Mutants of an antibody Fv against a bovine DRBM domain

The target was the DRBM domain of interferon-inducible double-stranded RNA-dependent protein kinase activator A from Bos taurus: NPIGSLQELAIHHGWRLPEYTLSQEGGPAHKREYTTICRLESFMETGKGASKKQAKRNAAEKFLAKFSN

The starting antibody Fv, numbered sequentially along each chain, was: VH: QVQLQESGPGLVKPSQTLSLTCSFSGFSLTKIKYAVGWIRQPSGKGLEWLAYITSIDAKIYNPSLKSRLTISKDTSKNQVSLKITSVTAADTAVYFCARLTYRGFDYWGQGTLVTVSS VL: DIQMTQSTSSLSASVGDRVTITCRASQRIDEFLAWYQQKPGKAVKLLIYYGDDLQSGVPSRFSGSGSGTDYTLTISSLQQEDFATYFCQQAYDFPWTFGQGTKLEIK

Modelled complex:
Amino acid sequence: NPIGSLQELAIHHGWRLPEYTLSQEGGPAHKREYTTICRLESFMETGKGASKKQAKRNAAEKFLAKFSN
Amino acid sequence: QVQLQESGPGLVKPSQTLSLTCSFSGFSLTKIKYAVGWIRQPSGKGLEWLAYITSIDAKIYNPSLKSRLTISKDTSKNQVSLKITSVTAADTAVYFCARLTYRGFDYWGQGTLVTVSS
Amino acid sequence: DIQMTQSTSSLSASVGDRVTITCRASQRIDEFLAWYQQKPGKAVKLLIYYGDDLQSGVPSRFSGSGSGTDYTLTISSLQQEDFATYFCQQAYDFPWTFGQGTKLEIK
């Protein structure tokens, strides 16, 4: 659960919780694509998915990968 | 079983320092998923968040009280402490400690009343 | 600071009633909202997190809803043990703030 994991990281460091904003949605009705921006402190990542929830999850996962490096 | 218990002085005189201890069991502050925070409730009033502390000693304070608050931990004793300096009658409240997770404050102590009076 | 307003300070209801309690934030809090139950002499209990997620061990008659600035807690069929004070709390920005509470009383 990358969304929950990112929130644990934020709390651990004393940061505000991650903020997710839908930045784009489009495509045909049977092939919708959502793009979500995840902001945490001064950092941001984007994620894309077939649903708003999947885009959010993908943004969080990309974000977590940054901090494991 | 997760449990938290507050202890404090009961009565404190104005201008003195109020010291509180939270003793807890069923979890430890060795993992990133847990933190401990303090919340207070003046009689007949709402709840006011004061501070929390994490396993890496990150300390986050309510800005309106930050100059008077000190939070600290003793991980080996499963204790978190809060000090409030220069107390006034406005600091009279029930003080709670609570475990903080990404869901919020999921386990709370019973609270301890502190009265600031001459 | 984000102000959390519970417009009703006290609410009377009977066992079996459907009860709603509202909470409004002074700015968008994007579902970073929790509901708590407080009874005299008992530890405060987390009921709902992220606006609508039910905490473990909380009966399914409790539910949360809302988005943006407007949130509700619903008890679908009120039980004797549900008479308590209910607080909302935002975790969007520091300082974290609570609503003033809604006391649910037996009619």
């Amino acid at each position: 659960n990358p969304i929950g994991s990112l929130q644990e990281l934020a709390i651990h460091h004393g940061w505000r919780l991650p903020e997710y904003t839908l930045s784009q949605e489009g495509g045909p009705a049977h092939k919708r694509e959502y793009t979500t921006i995840c902001r945490l402190e001064s950092f941001m990542e984007t994620g894309k998915g077939a649903s708003k929830k999947q885009a959010k999850r993908n943004a969080a996962e990309k974000f977590l990968a940054k901090f494991s490096n | 079983q997760v449990q938290l218990q507050e202890s404090g002085p009961g009565l404190v005189k104005p201008s003195q320092t109020l010291s509180l201890t939270c003793s807890f069991s069923g979890f430890s502050l060795t993992k990133i998923k847990y933190a401990v925070g303090w919340i207070r409730q003046p009689s007949g009033k709402g709840l006011e968040w004061l501070a929390y502390i994490t396993s890496i000693d990150a300390k986050i304070y309510n800005p309106s009280l930050k100059s008077r608050l000190t939070i600290s931990k003793d991980t080996s004793k499963n204790q978190v402490s809060l000090k409030i300096t220069s107390v006034t009658a406005a600091d009279t409240a029930v003080y709670f400690c609570a475990r903080l997770t990404y869901r919020g404050f999921d386990y709370w102590g019973q609270g301890t009343l502190v009265t600031v009076s001459s | 600071d984000i102000q959390m307003t519970q417009s009703t300070s006290s609410l009377s209801a009977s066992v079996g009633d459907r009860v709603t309690i509202t909470c409004r934030a002074s700015q968008r809090i994007d579902e970073f909202l929790a509901w708590y139950q407080q009874k005299p002499g008992k530890a405060v209990k987390l009921l709902i997190y992220y606006g609508d997620d039910l905490q473990s061990g909380v009966p399914s008659r409790f539910s949360g809803s809302g988005s943006g600035t407007d949130y509700t807690l619903t008890i679908s069929s009120l039980q004797q043990e549900d008479f308590a004070t209910y607080f909302c709390q935002q975790a969007y920005d520091f300082p974290w703030t609570f609503g003033q509470g809604t006391k649910l009383e037996i009619k």

Every structure and every effect on binding described here was predicted by computation, not measured.

The first mutant carried heavy-chain Y52M, in CDR-H2, where the tyrosine lay against target I11 and hydrogen-bonded to its backbone. Predicted binding was reduced, and the starting design remained the parent sequence. The mutant could not be placed reliably on the target, but methionine has neither a ring nor a hydroxyl, and the loss of either could have mattered.

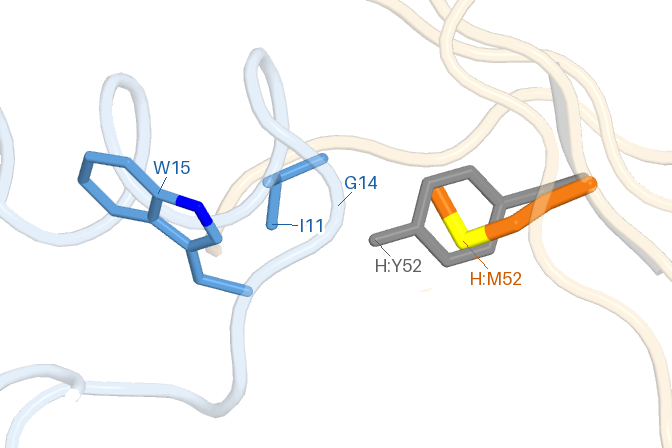
Heavy-chain Y52M is laid onto the parent pose, with the old side chain in gray, the new one in orange and target I11, G14 and W15 in blue. Throughout, dashed lines are the polar contacts of just the one model drawn; a bond that most other predictions lack is treated as absent in the text.

Light-chain D93Y, in CDR-L3, replaced an aspartate that rested against target R16 and formed a salt bridge with it. Predicted binding was essentially unchanged, and the mutation was not kept. The tyrosine still touched R16, without the charge pairing. Elsewhere, light-chain F32 gained contact with target Q7, while light-chain R28 lost its salt bridge to target E19. Either these changes balanced out or the salt bridges contributed little.

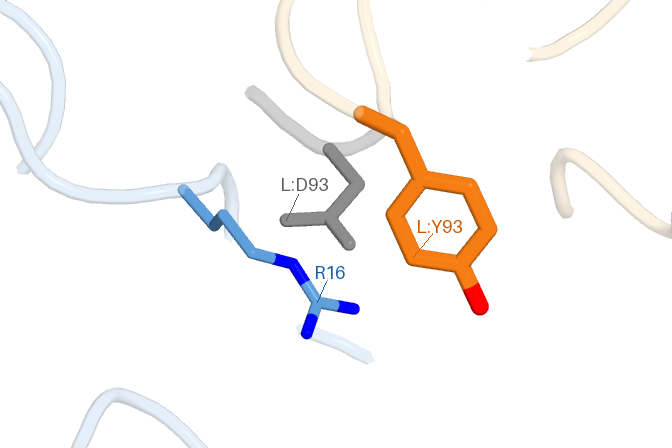
Light-chain D93Y is shown beside target R16.

Heavy-chain Y52D was paired with light-chain F94T, changing the tyrosine on target I11 and a CDR-L3 phenylalanine that lay against target W15 and R16. By the model, this mutant was less likely to bind, and it was set aside. No dependable pose emerged. Exchanging aromatic rings for small polar groups probably cost packing, although the effects of the two mutations could not be separated.

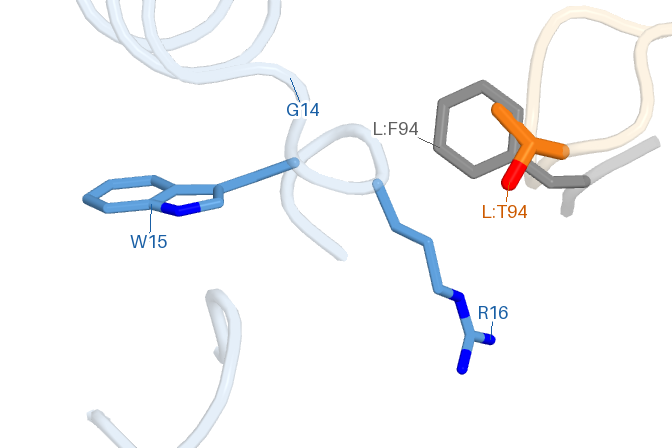
Light-chain F94T is overlaid on the parent pose near target G14, W15 and R16.

The next mutant combined heavy-chain Y52W and T54Y. These CDR-H2 residues touched target I11 and H12, respectively, each hydrogen-bonding to its partner's backbone. Predicted binding fell, and neither mutation was retained. The binding mode was uncertain, but larger side chains may have fitted poorly so close to the backbone of the target helix.

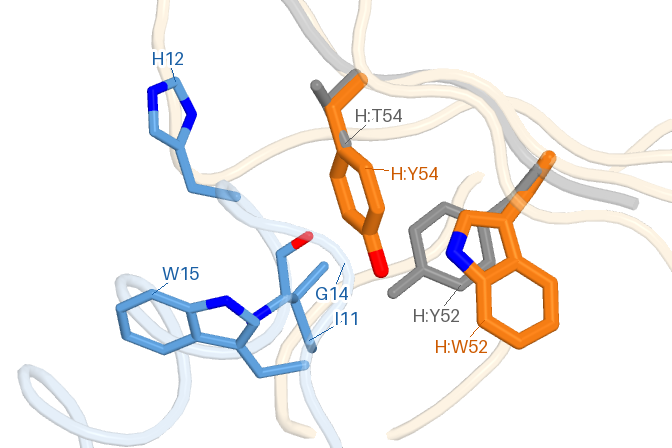
Heavy-chain Y52W and T54Y are superimposed on the parent pose with target I11, H12, G14 and W15.

Heavy-chain I32L and I56L altered isoleucines in CDR-H1 and CDR-H2 that both leaned on target H12. The pair reduced predicted binding and was dropped. There was no trustworthy pose to inspect. Since leucine matches isoleucine in size and is similarly hydrophobic, branching may have mattered at one or both sites.

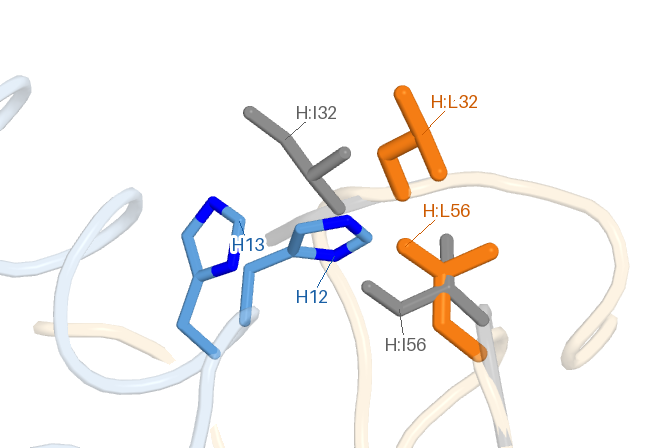
Heavy-chain I32L and I56L appear with target H12 and H13.

Heavy-chain Y102K came together with light-chain D93Q. The CDR-H3 tyrosine lay along the target helix over G4, Q7 and E8, and the aspartate paired with target R16. The model made this mutant less likely to bind, so the parent sequence stood. Its contacts could not be assigned with confidence. Lysine might have seemed a match for the acidic target E8, but a slender chain may have been a poor substitute for a broad ring.

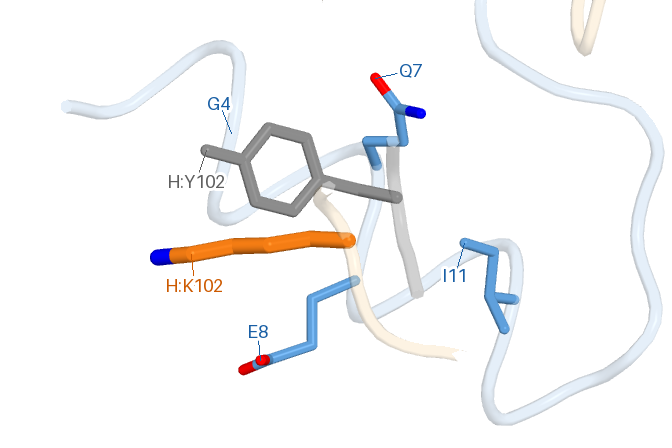
Heavy-chain Y102K is shown with target G4, Q7, E8 and I11.

Heavy-chain Y52L and Y102L replaced both the tyrosine on target I11 and the one over target G4, Q7 and E8. Predicted binding was reduced, and both tyrosines stayed. The mutant had no well-defined placement, though the result suggested that hydrophobicity alone was insufficient for at least one of these positions.

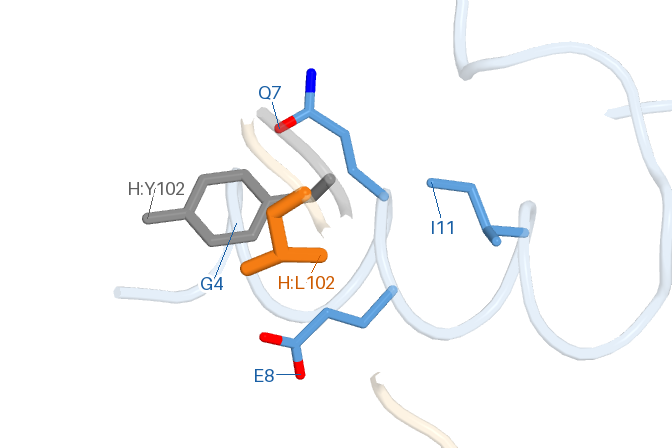
Heavy-chain Y102L is laid onto the parent pose beside target G4, Q7, E8 and I11.

Light-chain D93Q was then made alone, removing the charge that paired with target R16. It left predicted binding about where it had been and was not carried forward. The glutamine only grazed R16, and light-chain Y50 traded its contacts with target Q7 for a hydrogen bond to target K56. The R16 salt bridge again looked dispensable, which pointed to heavy-chain Y102K as the likelier liability in the earlier pairing.

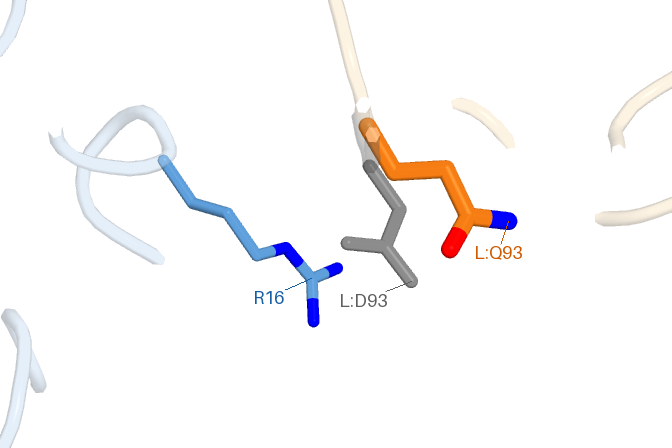
Light-chain D93Q is drawn next to target R16.

Heavy-chain Y102L was also made alone, at the tyrosine covering target G4, Q7 and E8. The mutant was less likely to bind, by the model, and was discarded. It gave no reliable pose, but this mutation was evidently enough to incur a penalty, perhaps because leucine lacked the reach and flat surface to lie along the helix.

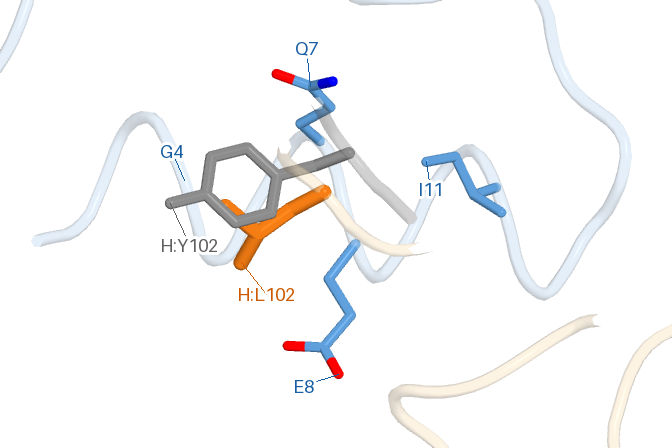
Heavy-chain Y102L appears with target G4, Q7, E8 and I11.

Heavy-chain K33H, in CDR-H1, replaced a lysine that touched target E8 without forming a salt bridge. Predicted binding improved, and this mutant became the parent sequence. The histidine kept the contact and added a hydrogen bond to E8, while neighboring heavy-chain I32 gained packing against target L9. The compact ring probably presented a hydrogen-bonding group to the glutamate better than the flexible lysine had.

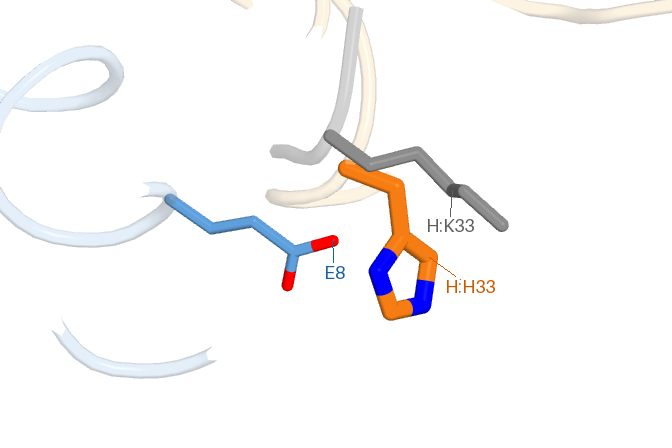
Heavy-chain K33H is shown beside target E8.

Heavy-chain H33M exchanged that histidine, with its hydrogen bond to target E8, for a nonpolar side chain. Predicted binding was reduced, so histidine was retained. Methionine still touched E8, but the hydrogen bond disappeared, as did the contact between heavy-chain I32 and target L9. A new backbone hydrogen bond from heavy-chain Y102 to target Q7 apparently did not compensate. As with lysine, simply touching E8 seemed less useful than bonding to it from this position.

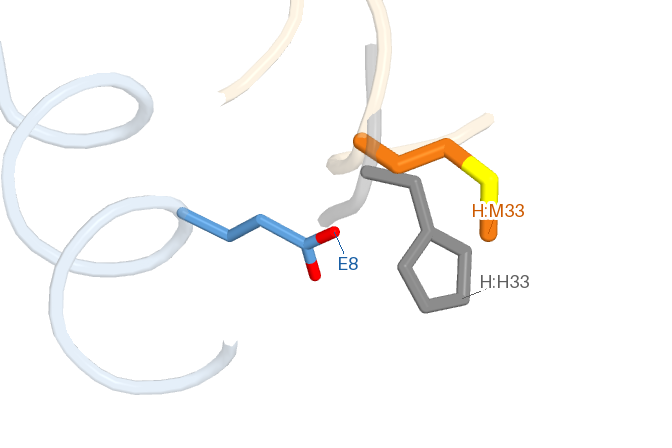
Heavy-chain H33M is drawn with target E8.

Heavy-chain Y102R put arginine in place of the ring over target G4, Q7 and E8. By the model, this mutant was about as likely to bind as the parent sequence, which kept its tyrosine. Arginine lost the Q7 contact but lay against G4 and E8 and formed a salt bridge with E8. Its long reach and flat, charged end may have replaced the ring in a way that leucine and lysine could not, although those were tested before heavy-chain K33H was present.

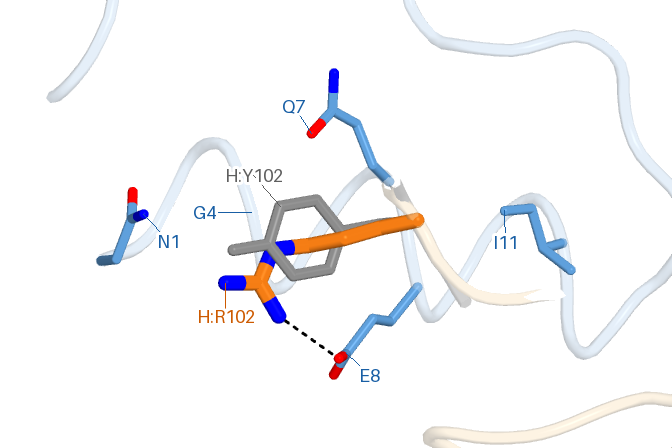
Heavy-chain Y102R is shown among target N1, G4, Q7, E8 and I11.

Heavy-chain K31T and A58V changed the rim of the interface. The CDR-H1 lysine had no persistent target contact, and the CDR-H2 alanine only brushed target H12, H13 and G14. Together they improved predicted binding, and both entered the parent sequence. The valine settled against H13, while the threonine made only glancing contact with H12. Added packing from the larger valine was a plausible reason, but neither mutation was tested alone.

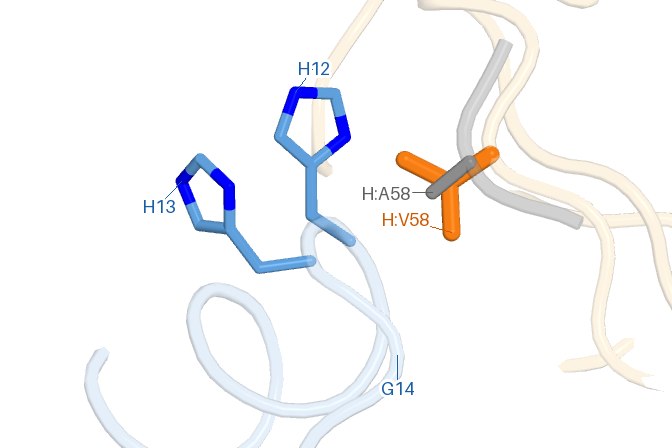
Heavy-chain A58V appears beside target H12, H13 and G14.

Heavy-chain T54S and Y102H altered the threonine that hydrogen-bonded to the backbone of target H12 and the tyrosine over target G4, Q7 and E8. Predicted binding was greatly reduced, and the pair was rejected. Yet serine preserved the threonine's interactions, and histidine kept the tyrosine's partners while adding a hydrogen bond to E8. The contacts did not explain the loss or show which mutation caused it.

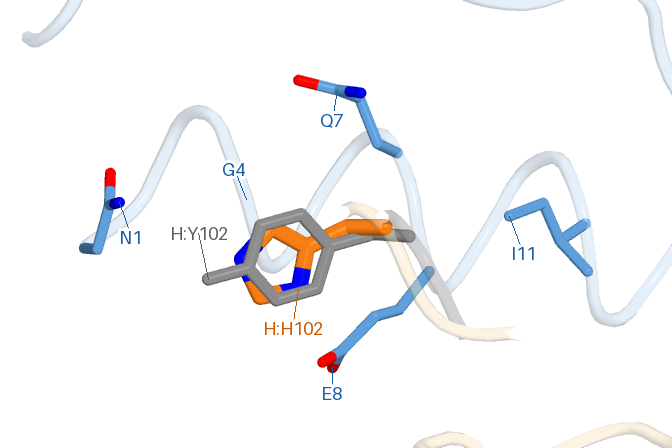
Heavy-chain Y102H is drawn with target N1, G4, Q7, E8 and I11.

Light-chain F32Y added a hydroxyl to a CDR-L1 ring that rested on target L17. The model made this mutant far more likely to bind, and the mutation was kept. The tyrosine held on to L17, extended its packing to target Q7 and P18, and hydrogen-bonded to the P18 backbone. Light-chain Y50 lost a hydrogen bond to target K56. The hydroxyl probably anchored the ring to the target loop without sacrificing its hydrophobic contact.

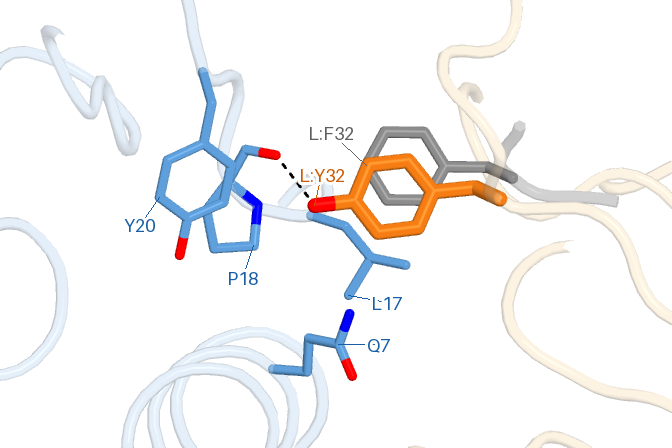
Light-chain F32Y is shown with target Q7, L17, P18 and Y20.

That mutant was the best overall, with predicted binding greatly improved over the start and a confidently modelled interface. It carried heavy-chain K31T, K33H and A58V together with light-chain F32Y: VH: QVQLQESGPGLVKPSQTLSLTCSFSGFSLTTIHYAVGWIRQPSGKGLEWLAYITSIDVKIYNPSLKSRLTISKDTSKNQVSLKITSVTAADTAVYFCARLTYRGFDYWGQGTLVTVSS VL: DIQMTQSTSSLSASVGDRVTITCRASQRIDEYLAWYQQKPGKAVKLLIYYGDDLQSGVPSRFSGSGSGTDYTLTISSLQQEDFATYFCQQAYDFPWTFGQGTKLEIK

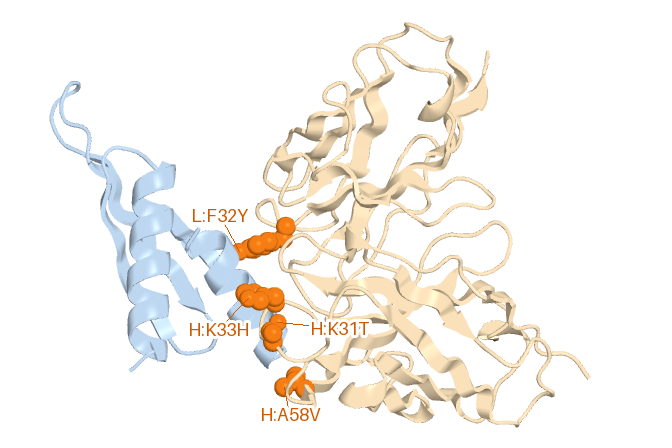
The whole final complex is shown with the target in pale blue, the binder in pale orange and the side chains that differ from the start as orange spheres.

Taken together, the predictions favored a binder that followed the target helix from G4 to H13 with its heavy chain. Heavy-chain position 33 did best with a histidine hydrogen-bonded to target E8, and position 102 with a long, flat-ended side chain, either tyrosine or arginine. Toward the helix end, the favored set was heavy-chain Y52 and T54 bonded to the backbone of target I11 and H12, heavy-chain I32 and I56 against target H12, and heavy-chain V58 on target H13, accompanied by heavy-chain T31. On the adjoining target loop, the predictions strongly favored light-chain Y32, which combined ring packing with a backbone hydrogen bond. Light-chain F94 remained against target W15 and R16, whereas light-chain position 93 did not need its charge.

The predictions argued against replacing heavy-chain Y52, and against methionine at heavy-chain position 33 or leucine, and probably lysine, at 102. Heavy-chain T54S, T54Y, Y102H, I32L and I56L and light-chain F94T were disfavored only in combinations, so their individual costs remained uncertain.